A lone tryptophan marked the site studied here, a stretch of strands and loops on a LysM peptidoglycan-binding domain-containing protein from Bacillota. All structures and binding changes below were computed predictions, not observations.

Target: MRYTVRAGDTLTDICRRFRVDIDVVTRLNPTITHPSHSLRPGQVIILPALVVEDCPVSEPIIERFIPSGVHVTVRVVKLTRRRIPERVIIFRSRDSVHVTCGIIVIRFTCERGWHVIFTKKDIRLALRFMDTCCLFGDTREQVIIGAHVGATSDLCFCVLGCPDEHVRVFVDRLHKPVPQGRLWIDSNRIRIDSTTGQVFYSWNGTTLQESTR

Starting minibinder, 92 residues: MVEKLIELIEKIASGEDKEPIVKKEAEKLIASLDPSDKELIEKVANLLVRKGRKYREEGKISYEQYFILLQLKAAAEDYALENGIEDFKVYD

A model of the two together, with the target as the first chain:
Amino acid sequence: MRYTVRAGDTLTDICRRFRVDIDVVTRLNPTITHPSHSLRPGQVIILPALVVEDCPVSEPIIERFIPSGVHVTVRVVKLTRRRIPERVIIFRSRDSVHVTCGIIVIRFTCERGWHVIFTKKDIRLALRFMDTCCLFGDTREQVIIGAHVGATSDLCFCVLGCPDEHVRVFVDRLHKPVPQGRLWIDSNRIRIDSTTGQVFYSWNGTTLQESTR
Amino acid sequence: MVEKLIELIEKIASGEDKEPIVKKEAEKLIASLDPSDKELIEKVANLLVRKGRKYREEGKISYEQYFILLQLKAAAEDYALENGIEDFKVYD
């Protein structure tokens, strides 16, 4: 598919508007050396055809992706622009001393069926889903997973999202507790209140940027 | 049992000034569940998350009210874990 660049277009905005992966567009257009490459009005770029999963889709068999005997929580999350939302899975088990968790993300494609696209295991926290949010300025969701720990109920959390085809951990405070942290979603940003003040996380086009205002 | 829990969920969702009392009443109800009844405990946890998420998505509850419902769901999950229930499933 061919697209003629207009005044004020950026590669990021074009990719968002046409729902295409910026890395794929860069590979299709050798004259674009970086995602931040300046585009000129009238420049022609090649966009990939949209991939649509039009085969029959069944619900995933969650047990295939997790250990036996665990407690599991599954959330349907629109991490991407795909028609079939990903599943985010938290599984929990207890050994003789501690609760141990894992996080798995699975995706459906016609070629592979339901398959793992992200794993984070051996987390010594009683993790739960805290919320979902839409930080990228579109319909894609990000998921906040965390726990409150200790006598002061300190907040451990992480934020997962898919700015491209890959799951990324944008904020990782799983092992860096926020003192008496409380989390809120303020429109298009995350607010964390603590004994040390307020911190905000907002999307800057590349990552979730931390600020105090 | 389930009907009483639904009543308590609705009270929490209403946002009245009695939320801490209603939360404690719901916690006591969860703690009174038969620890051998996996199906009922699962039903309770799934009800809490389903109601909480529905009200959150519909804009009917604040973030604070939603987190209370998540804490109650966690209490049901913790109850199951403490009582050795295996293969416990919640569909959020």
């Amino acid at each position: 598919m061919r697209y003629t660049v207009r005044a004020g277009d950026t590669l990021t905005d074009i990719c968002r508007r046409f729902r295409v992966d910026i890395d794929v567009v860069t590979r299709l257009n050798p004259t674009i050396t970086h995602p931040s490459h300046s585009l000129r009005p009238g420049q022609v770029i090649i966009l990939p055809a949209l991939v649509v999963e039009d085969c029959p889709v069944s619900e995933p068999i969650i047990e295939r992706f997790i250990p036996s005997g665990v407690h599991v929580t599954v959330r349907v999350v629109k991490l991407t622009r795909r028609r079939i939302p990903e599943r985010v899975i938290i599984f929990r088990s207890r050994d003789s001393v501690h609760v141990t968790c894992g996080i798995i993300v699975i995706r459906f494609t016609c070629e592979r069926g339901w398959h793992v696209i992200f794993t984070k295991k051996d987390i010594r926290l009683a993790l739960r889903f805290m919320d979902t949010c839409c930080l990228f300025g579109d319909t894609r969701e990000q998921v906040i997973i965390g726990a409150h720990v200790g006598a002061t109920s300190d907040l451990c959390f992480c934020v997962l999202g898919c700015p491209d085809e890959h799951v990324r951990v944008f904020v990782d405070r799983l092992h860096k507790p926020v003192p008496q942290g409380r989390l809120w979603i303020d429109s298009n940003r995350i607010r964390i209140d603590s004994t040390t003040g307020q911190v905000f996380y907002s999307w800057n086009g590349t990552t979730l940027q931390e600020s105090t205002r | 049992m389930v009907e009483k829990l639904i009543e308590l969920i609705e009270k929490i969702a209403s946002g009245e000034d009695k939320e801490p009392i209603v939360k404690k009443e719901a916690e006591k109800l969860i703690a009174s569940l038969d620890p051998s009844d996996k199906e009922l405990i699962e039903k309770v946890a799934n009800l809490l998350v389903r109601k909480g998420r529905k009200y959150r998505e519909e804009g009917k509850i604040s973030y604070e009210q939603y987190f209370i419902l998540l804490q109650l769901k966690a209490a049901a999950e913790d109850y199951a874990l403490e009582n050795g229930i295996e293969d416990f499933k919640v569909y959020d």

The binder's fourth helix reached from that tryptophan, target W184, to target H71, while its tail paired backbone to backbone with target V72 and V74. Each round made two swaps in the parent, the best design so far. Residues belong to the binder unless marked as the target's.

## Round 1: A74K+F88W

A74K+F88W was predicted to be harmful. Helical A74 had grazed target R128, and loop residue F88 had rested against target H71. No reliable pose emerged, but lysine may have been repelled by the arginine, or tryptophan may have fitted poorly.

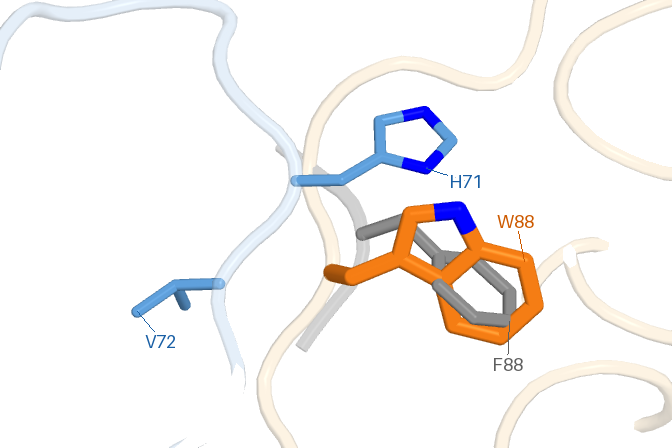
F88W overlaid on the parent's pose near target H71 and V72, with the old side chain gray, the new orange and target residues blue. Only one of the repeated predictions is pictured each time, with dashes for its possible hydrogen bonds; a bond that most other predictions lack is treated as absent in the text.

## Round 2: R56Y+L70F

The predicted effect of R56Y+L70F was negative. R56, on the third helix, had formed a salt bridge with target D131, which neutral tyrosine could not replace. L70 had only skimmed target R128, F129 and M130. The variant's placement was uncertain.

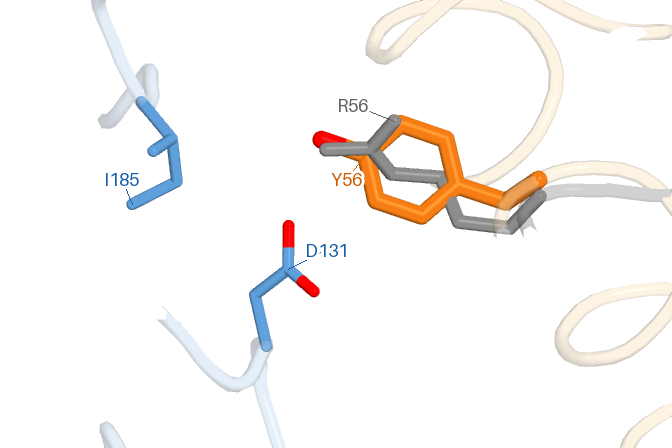
R56Y overlaid on the parent's pose near target D131 and I185.

## Round 3: F67L+D87E

F67L+D87E was expected to reduce affinity. Helical F67 had lain against target M130, and loop residue D87 had hydrogen-bonded to the backbone of target G69. Leucine offered less surface and glutamate a longer reach, but no dependable pose showed whether either mattered.

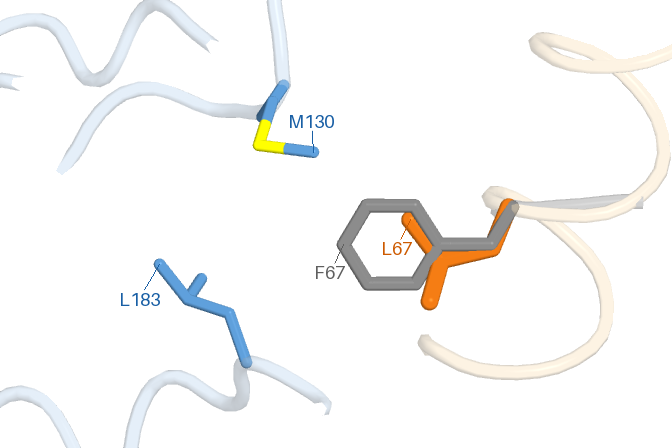
F67L overlaid on the parent's pose near target M130 and L183.

## Round 4: R56Y+D87E

R56Y+D87E was computed to be unfavorable. The new contacts were unresolved, though the bridge to target D131 had necessarily lost its positive partner. Both swaps had appeared before, never alone, so their effects remained entangled.

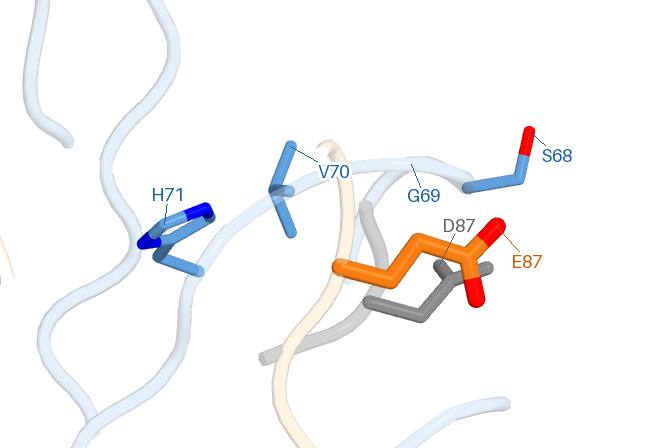
D87E overlaid on the parent's pose near target S68 through H71.

## Round 5: F88E+V90K

The F88E+V90K variant was predicted to bind more weakly. Strand residue V90 had sat against target T73, beside F88 on target H71. Charges may have been costly to bury along this pairing, though the variant could not be placed reliably.

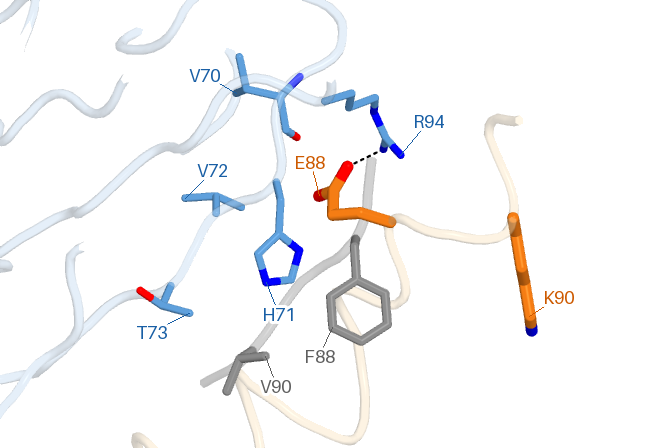
F88E+V90K with target H71, V72 and T73.

## Round 6: F67D+L81P

F67D+L81P had a negative predicted effect. Aspartate put a charge where F67 had met hydrophobic target M130. L81 had leaned on target H71 and R94, and proline, lacking a backbone NH, may have distorted its helix. The bound arrangement remained unclear.

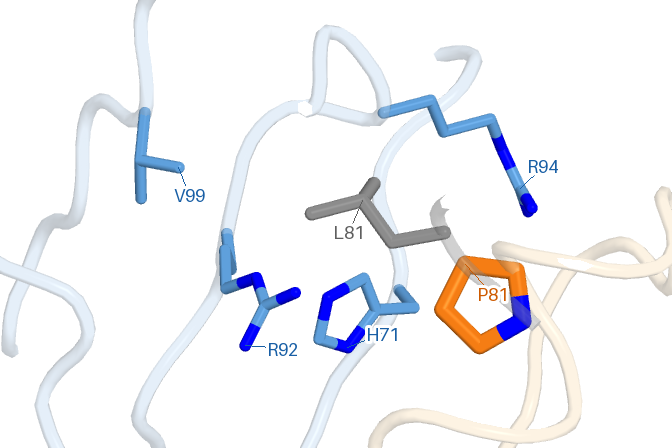
L81P with target H71, R92, R94 and V99.

## Round 7: L70M+D78P

L70M+D78P was predicted to be harmful. Methionine altered a marginal contact near target M130, while proline removed the charge that had paired D78 with target R92 and risked bending the fourth helix. No trustworthy pose tested these explanations.

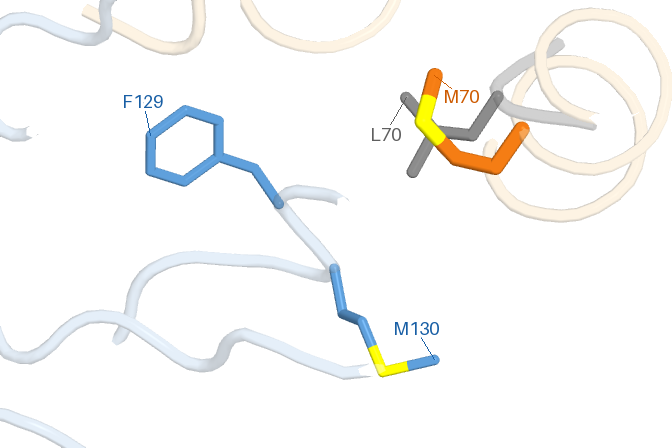
L70M overlaid on the parent's pose near target F129 and M130.

## Round 8: F88S+V90T

Weaker binding was predicted for F88S+V90T. Serine gave up the ring against target H71, and threonine kept valine's branched shape but added polarity beside target T73. Lost nonpolar contact was a plausible cause, although the new geometry was undetermined.

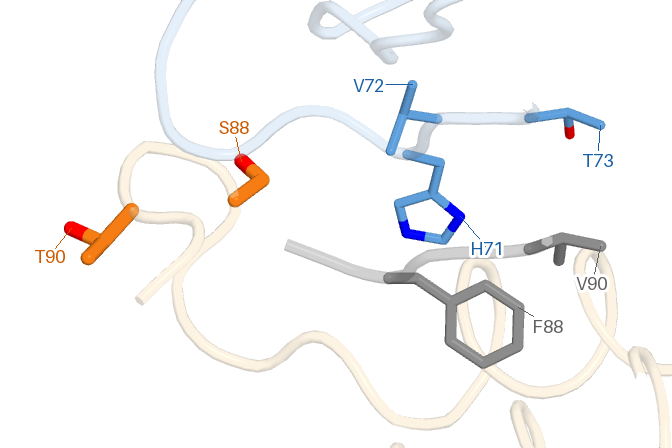
F88S+V90T overlaid on the parent's pose near target H71, V72 and T73.

## Round 9: D87E+V90F

D87E+V90F was computed to be unfavorable. V90's backbone had bonded to target V72 and V74, and a bulky ring might have crowded that pairing. With no clear pose, the longer acid near target G69 was equally suspect.

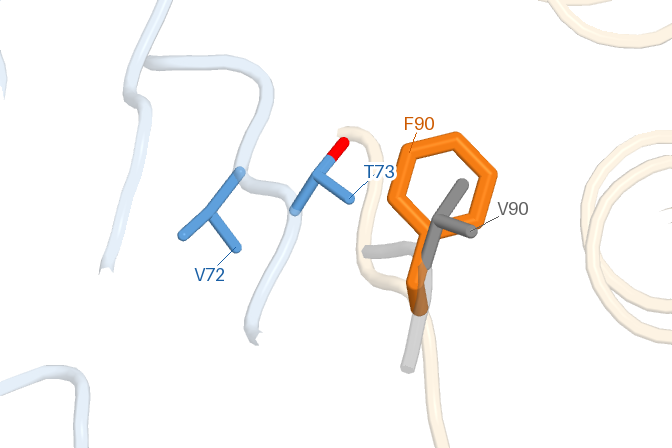
V90F overlaid on the parent's pose near target V72 and T73.

## Round 10: Y66V+D87S

Y66V+D87S was expected to reduce affinity, so the starting design remained the parent. Y66 had brushed target R75, M130 and D131. Valine's poor fit in helices, or serine's shorter reach toward target G69, may have contributed, but no firm placement emerged.

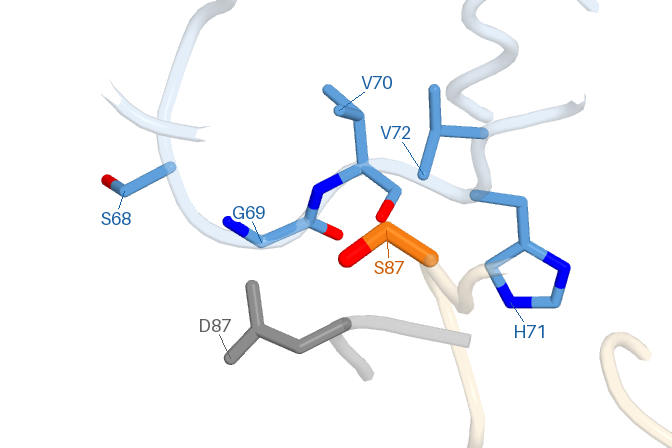
D87S overlaid on the parent's pose near target S68 through V72.

## Round 11: L81F+E86Q

L81F+E86Q was predicted to bind far more tightly and became the parent. F81 kept leucine's contacts with target H71 and R94 and also reached target R92, S93 and V99. Loop residue Q86, like the glutamate before it, only grazed target G69, now brushing target H71 too.

Elsewhere, D92 gained contact with target T73, and E77 lost its salt bridge to target R92. The broad, flat ring probably covered the histidine and arginine surfaces better, though removing the charge at 86 may also have helped.

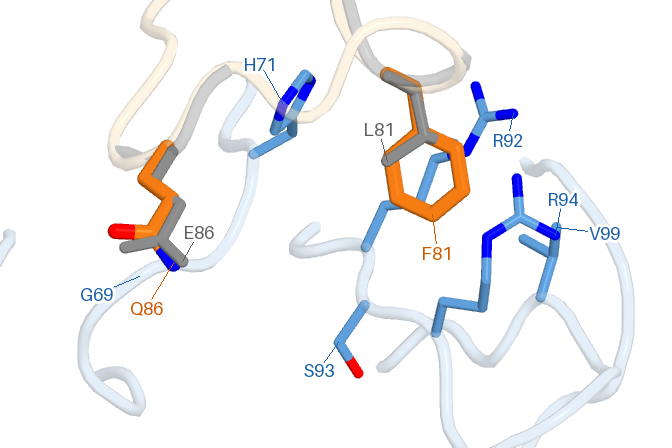
L81F+E86Q with target G69, H71, R92, S93, R94 and V99.

## Round 12: Q86D+F88M

The predicted effect of Q86D+F88M was strongly negative. Aspartate returned a charge to the loop near target G69, and flexible methionine replaced the ring against target H71. Either might have unsettled the tail, but the complex could not be modelled with confidence.

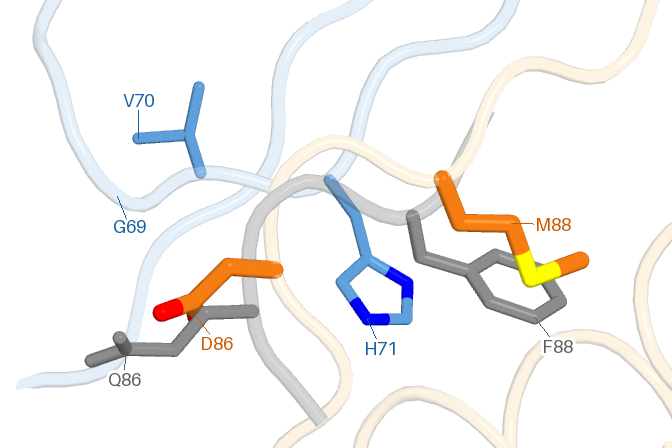
Q86D+F88M with target G69, V70 and H71.

## Round 13: R53Q+K73N

R53Q+K73N was expected to reduce affinity sharply. R53 had lain against target R75 despite their like charges, whereas Q53 hardly reached it. K73 had lacked a steady partner, and N73 merely skimmed target R128.

New contacts formed with target R182 and W184, but hydrogen bonds to target M130 and G69 disappeared, as did E77's bridge to target R128. Any relief from repulsion was apparently outweighed.

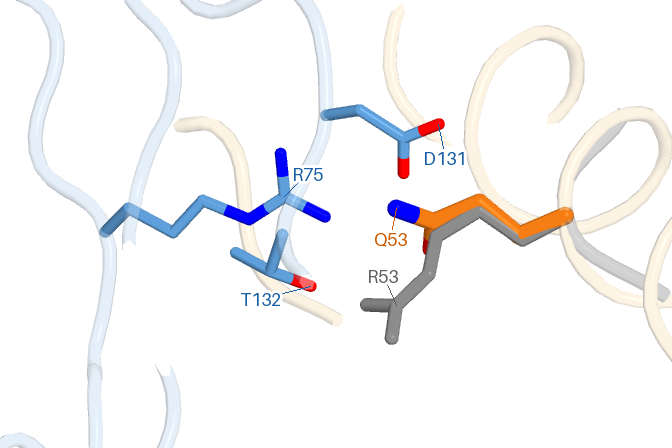
R53Q near target R75, D131 and T132, with the parent overlaid on the new pose.

## Round 14: Y63Q+D87N

Y63Q+D87N was computed to be highly favorable and was carried forward. On the fourth helix, Q63 stayed against target W184 and traded tyrosine's hydrogen bond to target D131 for one to the backbone of target I185. N87 kept aspartate's contacts with target G69, while its backbone bond moved from target V70 to that glycine. Y66 lost its bond to target M130.

Neutral amides, able to donate and accept hydrogen bonds, plausibly suited the exposed target backbone, but neither swap was tested alone.

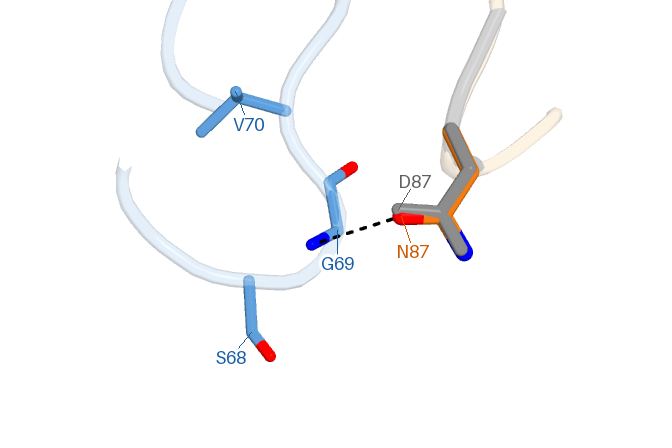
D87N with target S68, G69 and V70.

## Round 15: K73F+K89R

K73F+K89R was predicted to be very harmful. K73 had brushed target T73 in this parent, and F73 found no steady partner. On the strand, R89 kept the salt bridge with target E63 but lost lysine's contact with target V72, suggesting that charge alone was insufficient.

N87's hydrogen bonds to target G69 and R53's contact with target R75 also vanished, despite gains at target R182 and R92.

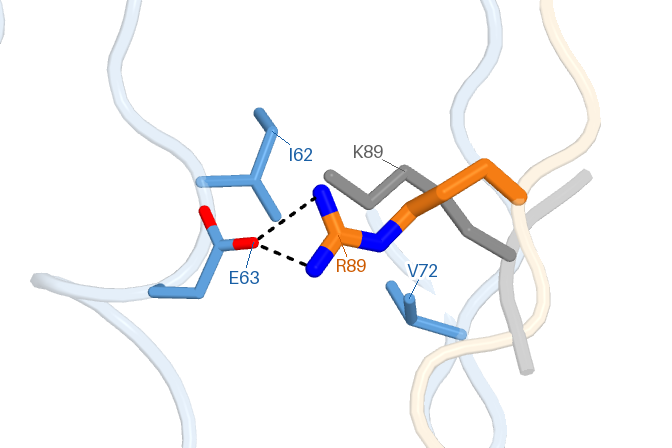
K89R with target I62, E63 and V72.

## Round 16: F81H+V90I

Much weaker binding was predicted for F81H+V90I. H81 touched and hydrogen-bonded to target H71 but gave up target R92, S93, R94 and V99. I90 reached target R75 while losing the backbone bond to target V72.

The binder shifted, and Q63's hydrogen bond moved from target I185 to target R182. A smaller, polar ring and a bulkier strand residue could each have spoiled the fit.

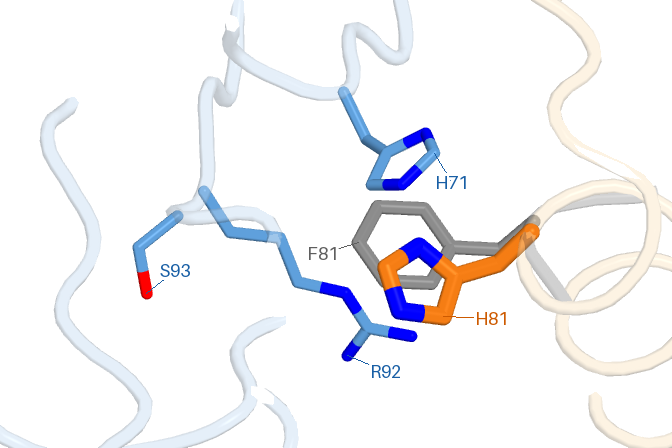
F81H near target H71, R92 and S93, with the parent overlaid on the new pose.

## Round 17: E64K+V90L

E64K+V90L was computed to be strongly unfavorable. Helical E64 had bridged to target R182 and rested on target W184, so lysine probably turned attraction into repulsion. Leucine also lacked valine's compact, strand-favoring shape. No convincing pose distinguished these possibilities.

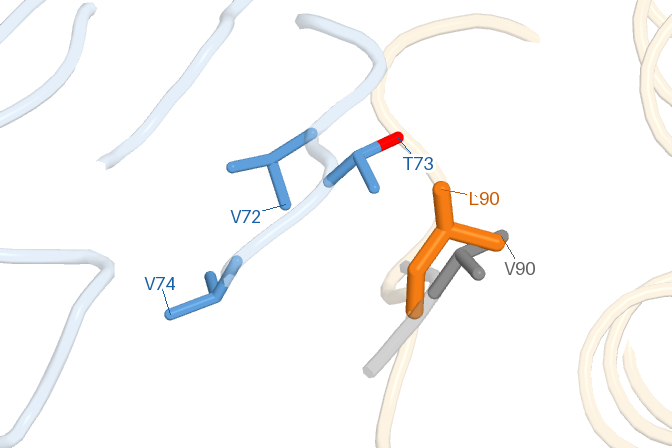
V90L overlaid on the parent's pose near target V72, T73 and V74.

## Round 18: Y66T+E82H

Y66T+E82H was predicted to be harmless but offered no clear gain, so the parent stayed. T66 lost tyrosine's faint contacts, and H82 grazed target R94 instead of target R92. R53 gained bonds to the backbone of target F129 and M130, while D92 left target T73. Both helical positions seemed peripheral.

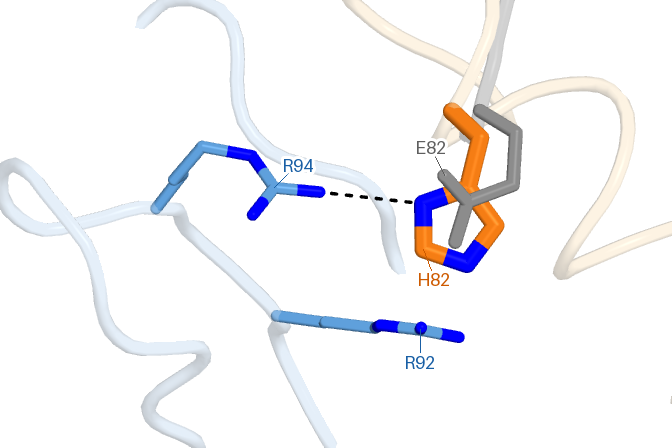
E82H with target R92 and R94.

## What the predictions favored

The best design came from round 14, carried Y63Q+L81F+E86Q+D87N, and was predicted to bind far more tightly than the start.

Final sequence: MVEKLIELIEKIASGEDKEPIVKKEAEKLIASLDPSDKELIEKVANLLVRKGRKYREEGKISQEQYFILLQLKAAAEDYAFENGIQNFKVYD

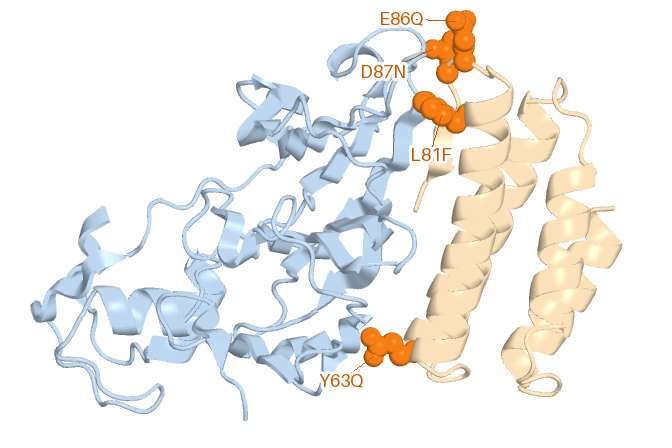
The final complex, with the target pale blue, the binder pale orange and side chains changed from the start as orange spheres.

The predictions favored a broad nonpolar ring at binder position 81, against target H71 and its neighbors, and neutral amides at 63, 86 and 87, near target W184 and G69. Along the paired tail they favored aromatic F88, K89 opposite target E63, and compact V90. The best design also kept R53 against target R75, F67 against target H148, R56 opposite target D131, and acids at 64, 77, 78 and 92 facing target arginines.

They argued against prolines in the fourth helix, removing or reversing salt-bridging charges, and replacing F67, F88 or V90, even conservatively. Because swaps always came in pairs, each single-position preference remained an inference.